# Mutating a helical minibinder against a fibroblast growth factor

Target, a fibroblast growth factor from Clupeocephala: MLVHLGHCNMALSQPQGHLAGTSRPEGLYRMTEGEITVLSMGPTTQQNYRPLIRLYCMNGGHHLQILPDGTVAGSRDENKDDILKVKAVSVGVVAIKGHETGRYLAMDKDGHLYGSKTLKDECYFLEKMEENHYNTYRSQKYQAKDWFLGLKRNGQPKAGQRTHIGQKAIYFLPRPVDNTTM

Starting binder, 73 residues: MMTLKEKLKKIIKDFEKLKKNPKKSEKKKFLKDIYKLYKEVLSSSSSISKKEKLKYLNILYKLYLSYIFLFFQ

The site lies mainly on the target's strands. Binder helix 1 meets target Met31 and Ile36, helix 2 covers target Met129 to His133, and helix 3 crosses target Tyr29, Pro51 and the largely nonpolar stretch from Leu173 to Pro176. All structures and binding outcomes here are computed predictions, not laboratory measurements. Mutations are always in the binder, and the starting sequence is the first lead.

## 1. Y64L and F69Y

Tyr64 contacts target Met129 and Pro174 and hydrogen-bonds to the His133 backbone, while Phe69 rests on target Arg24 and Pro176. The sequence containing Y64L and F69Y is predicted to bind far more loosely. It docks differently, with Leu64 on target Pro51 and Pro176 and Tyr69 on target Gln47. Leucine may be too short to anchor the original arrangement.

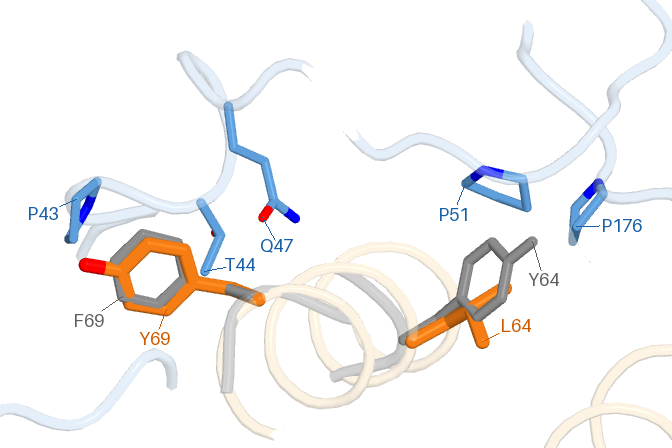
Y64L and F69Y near target Gln47, Pro51 and Pro176, with the old binder overlaid on the new pose (old side chains gray, new orange, target blue). Only one of the repeated predictions is pictured each time, with dashes for its possible hydrogen bonds; the description keeps to bonds found in a majority of the models.

## 2. K62N and L70N

Lys62 lies against target Tyr29 and Val38, and Leu70 has no consistent partner. Following K62N and L70N, the modelled complex is more stable, making this the current lead. Asn62 meets target Leu28 and hydrogen-bonds to the Tyr49 backbone, while Asn70 only grazes target Glu26. The hydrogen bond plausibly helps, although neither mutation is tested alone.

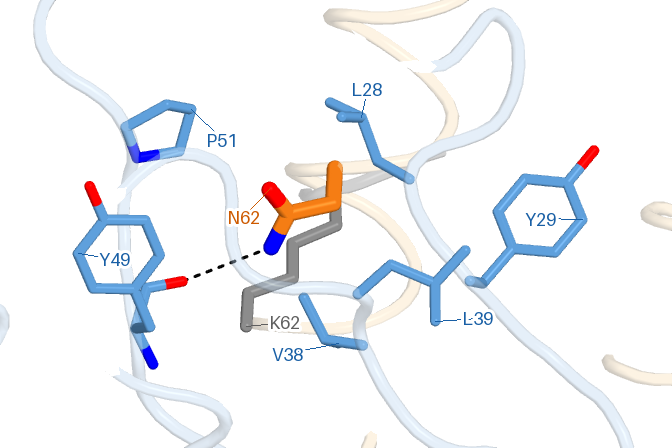
K62N among target Leu28, Tyr29, Val38 and Tyr49.

## 3. N62L and S66T

Asn62 engages target Leu28 and Tyr49, and Ser66 brushes target Glu26. Judged against the current lead, N62L with S66T confers little change in predicted binding and is not kept. Leu62 contacts target Leu28 and Pro51, and Thr66 skims that same Leu28. Added nonpolar contact may offset the lost hydrogen bond.

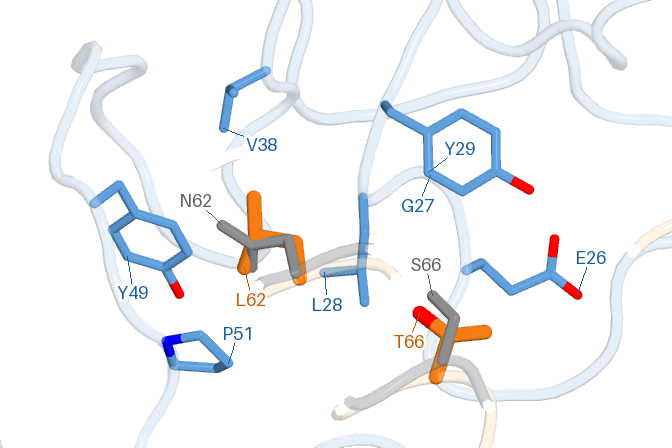
N62L and S66T near target Glu26, Leu28, Tyr49 and Pro51.

## 4. I34F and L54I

Ile34 sits against target Met129, and Leu54 against target Ser90 and Val91. If we introduce I34F and L54I, we see far looser predicted binding. Phe34 keeps its partner, and Ile54 loses only target Ser90. These contacts do not explain so large a decline, though added bulk or branching near the backbone might strain the helices.

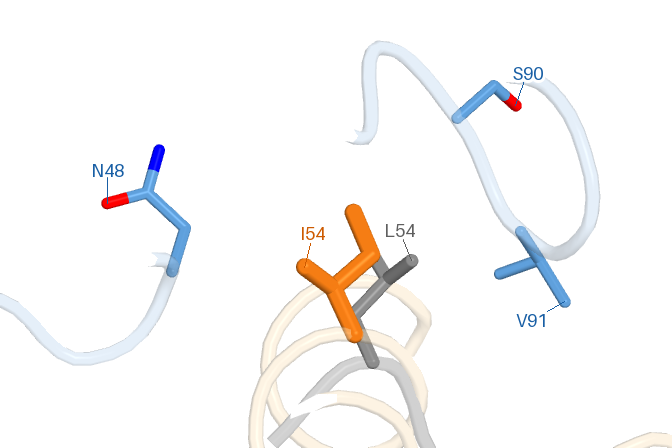
L54I beside target Asn48, Ser90 and Val91.

## 5. L54K and I59M

Leu54 covers target Ser90 and Val91, and Ile59 touches target Ile36. The sequence containing L54K and I59M is predicted to bind far more loosely. It cannot be placed reliably, so its contacts are unknown. A charge beside valine, or the loss of isoleucine's compact shape, could be responsible.

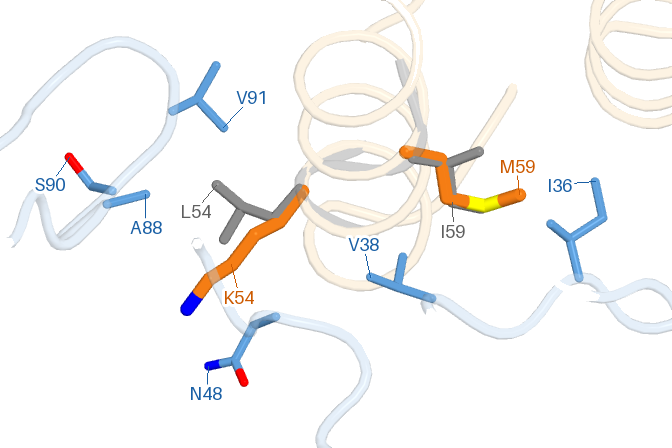
L54K and I59M superimposed on the earlier pose, near target Ile36, Ser90 and Val91.

## 6. K55N and F69L

Lys55 grazes target Ile36 and Gln47, and Phe69 lies on target Arg24 and Pro176. Following K55N and F69L, the modelled complex is less stable. The binder shifts, and Asn55 reaches target Met41 and hydrogen-bonds to the Leu39 backbone. Leu69 merely brushes target Ser23 and Pro176, suggesting that a flat ring covers this surface better.

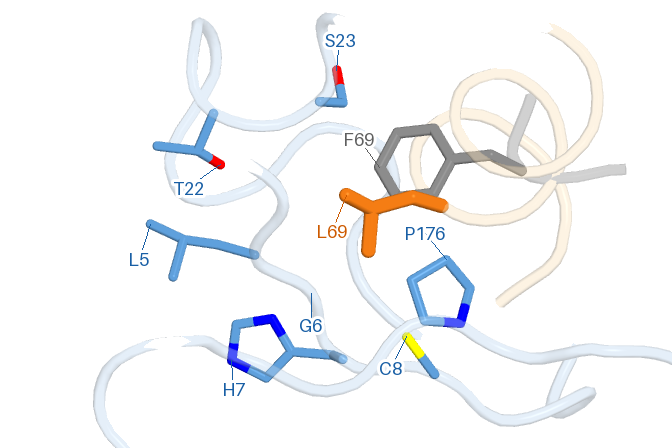
F69L near target Thr22, Ser23 and Pro176.

## 7. N62H and Y64W

Asn62 and Tyr64 hydrogen-bond to the target backbone at Tyr49 and His133, respectively. Against the current lead, N62H with Y64W confers greatly diminished predicted binding. Both bonds disappear as the binder shifts, leaving His62 on target Val38 and Trp64 on target Pro51, Leu52, Ile53 and Pro176. The larger side chains may not fit the original sites.

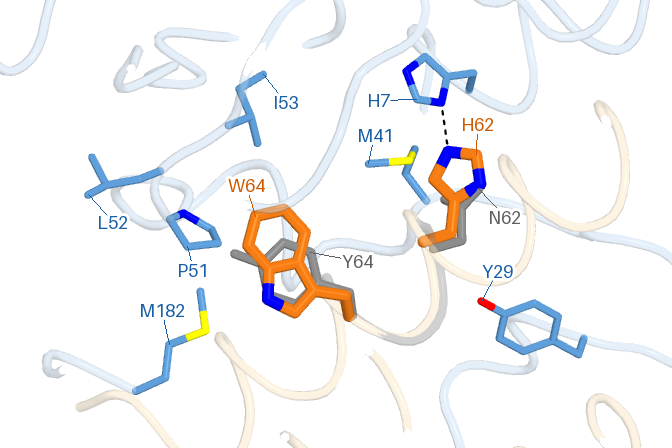
N62H and Y64W near target Tyr29, Pro51 and Ile53, with the old binder overlaid on the new pose.

## 8. I12M and L65V

Ile12 contacts target Tyr29 and Ile36, while Leu65 nestles among target Pro51, Ile53, Pro174 and Pro176. If we introduce I12M and L65V, predicted binding holds about steady, and the lead stands. Met12 only skims target Ile36, and Val65 retains just target Pro174 and Pro176. A new contact between binder Tyr61 and target Pro174 may compensate.

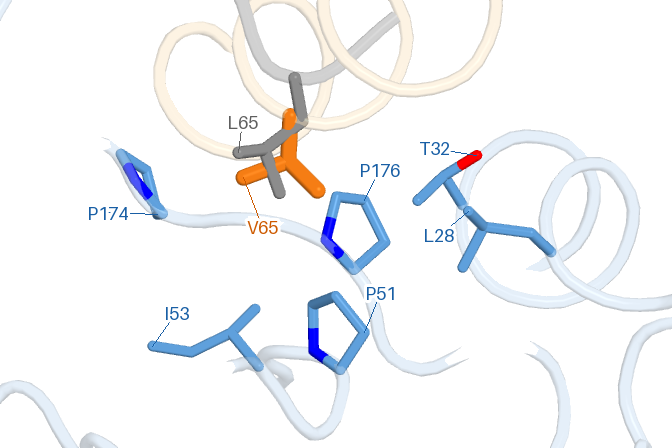
L65V among target Pro51, Ile53, Pro174 and Pro176.

## 9. Y64M and F69Y

Tyr64 engages target Met129, His133 and Pro174, and Phe69 covers target Arg24 and Pro176. The sequence containing Y64M and F69Y is predicted to bind more tightly and becomes the current lead. Met64 rests on target His133 without the hydrogen bond, while Tyr69 keeps both partners and adds target Met10. Design 1 also contains F69Y, so long, flexible methionine probably suits position 64 better than leucine, although the backgrounds differ.

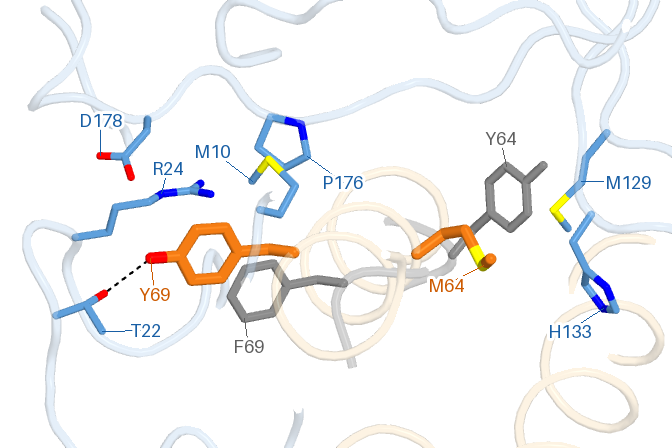
Y64M and F69Y near target Met10, Arg24, His133 and Pro176.

## 10. K50S and L65A

Lys50 brushes target Ser90 and Val91, and Leu65 contacts target Pro51, Ile53 and Pro174 through Pro176. Following K50S and L65A, the modelled complex is about equally stable, and the lead is unchanged. Ser50 grazes target Val91, and Ala65 keeps only target Pro176. The binder shifts, and new contacts, including a hydrogen bond from its Asn58 to target Arg50, may balance the loss.

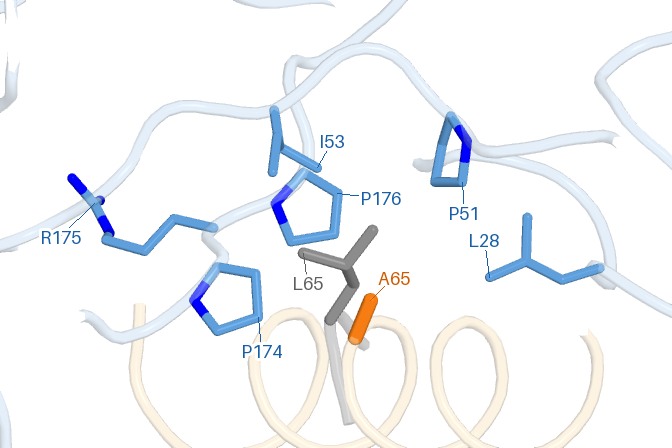
L65A among target Pro51, Ile53, Pro174 and Pro176.

## 11. K53W and I68Q

Lys53 lies against target Val91, and Ile68 against target Leu173 and Arg175. Judged against the current lead, K53W with I68Q confers greatly diminished predicted binding. No dependable docking arrangement emerges. Polar glutamine may suit the leucine surface poorly, or tryptophan may crowd the valine.

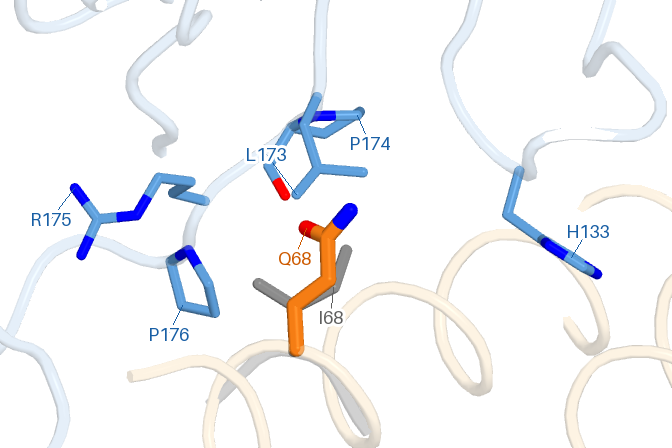
I68Q superimposed on the earlier pose, near target Leu173 and Arg175.

## 12. K9H and Y35T

Lys9 contacts target Met31, Gly34 and Ile36, and Tyr35 spans target Met129 to Glu131. If we introduce K9H and Y35T, we see looser predicted binding. His9 keeps the same partners, but Thr35 loses target Glu130, and binder Glu16 and Tyr38 lose hydrogen bonds to target Tyr29 and Met129. These losses seem to outweigh gains that include a salt bridge from binder Lys39 to target Glu131.

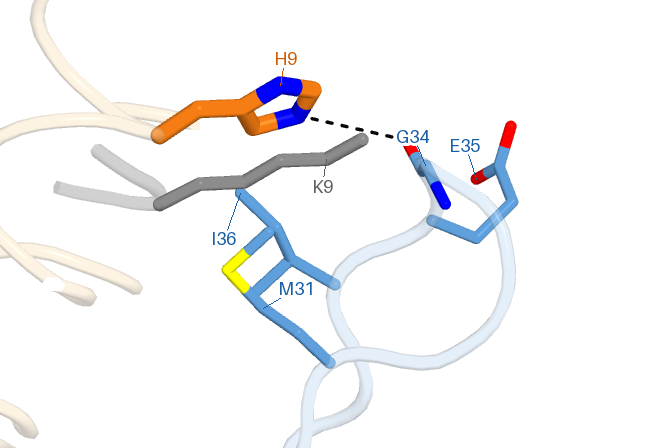
K9H beside target Met31, Gly34 and Ile36.

## 13. Y35R and K53W

Tyr35 covers target Met129 to Glu131, and Lys53 touches target Val91. The sequence containing Y35R and K53W is predicted to bind far more loosely. It docks differently, and neither new residue holds a lasting contact, although arginine might seem suited to the glutamates. K53W also appears in design 11, which implicates it without isolating it.

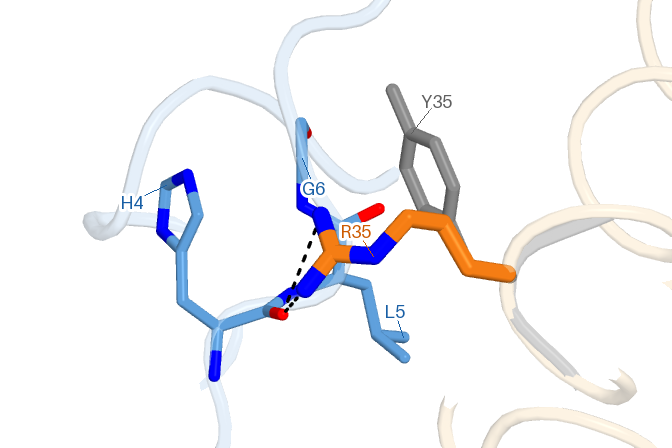
Y35R near target His4, Leu5 and Gly6, with the old binder overlaid on the new pose.

## 14. Y61R and N62Y

Tyr61 rests on target Arg50 and Pro174, and Asn62 engages target Leu28 and Tyr49. Following Y61R and N62Y, the modelled complex is about as stable as the current lead, which is retained. In a shifted pose, Arg61 meets target Tyr49 and Pro51 and forms a salt bridge with Glu127, while Tyr62 contacts target Pro25, Tyr29 and Tyr49. These gains may make up for the lost backbone hydrogen bond.

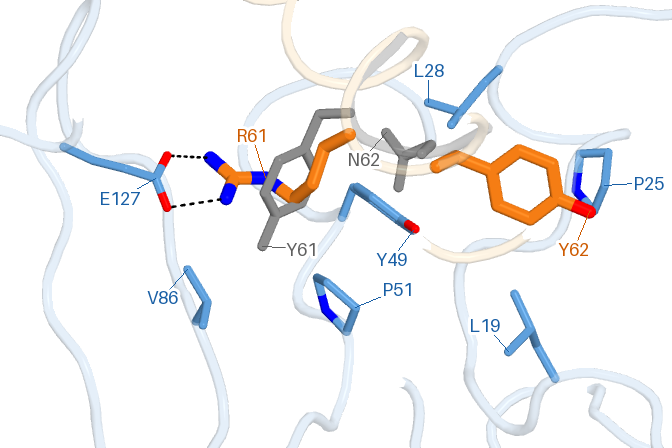
Y61R and N62Y near target Pro25, Tyr49, Pro51 and Glu127.

## 15. K55F and Y61E

Lys55 hydrogen-bonds to the backbone of target Ile36, and Tyr61 contacts target Arg50 and Pro174. Against the current lead, K55F with Y61E confers diminished predicted binding. The binder reorients, with Phe55 on target His133 and Glu61 skimming target Val3 to His7. Phenylalanine cannot replace lysine's hydrogen bond, and target Glu127 may repel the new glutamate.

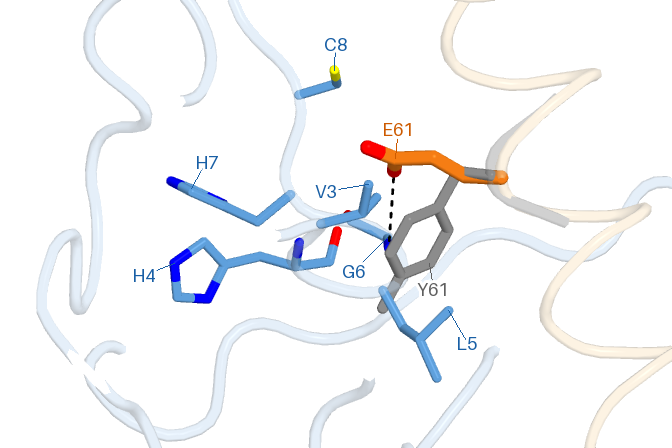
Y61E near target Val3 to Cys8, with the old binder overlaid on the new pose.

## The best design and what the target favors

Design 9 is best overall. It carries K62N, Y64M, F69Y and L70N and is predicted to bind far better than the start, through a confidently modelled interface.

Final binder: MMTLKEKLKKIIKDFEKLKKNPKKSEKKKFLKDIYKLYKEVLSSSSSISKKEKLKYLNILYNLMLSYIYNFFQ

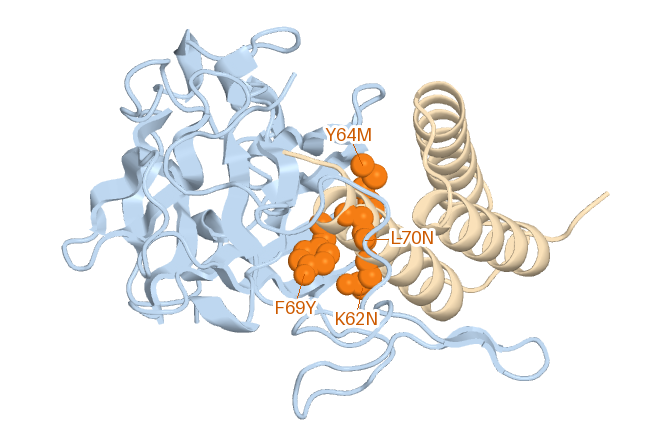
The final complex, with the target pale blue, the binder pale orange and the mutated side chains as orange spheres.

Because every mutation has a partner, preferences at single positions are inferences. On binder helix 3, the predictions favor flexible methionine at 64 against target His133, an aromatic ring at 69 against target Arg24 and Pro176, and the original aliphatic residues at 54, 59 and 68. Asn62 supplies a hydrogen bond to the target backbone, though designs with leucine or tyrosine there fare similarly. Position 65 tolerates smaller side chains despite its many neighbors, and 61 accepts tyrosine or arginine. On the other helices, the favored design keeps Tyr35 and Tyr38 over target Met129, and Leu8, Lys9 and Ile12 against target Ile36.

The predictions disfavor designs with leucine or tryptophan at binder position 64, bulky rings at 34, 53 or 55, lysine or isoleucine at 54, glutamate at 61, glutamine at 68, or no ring at 35 or 69.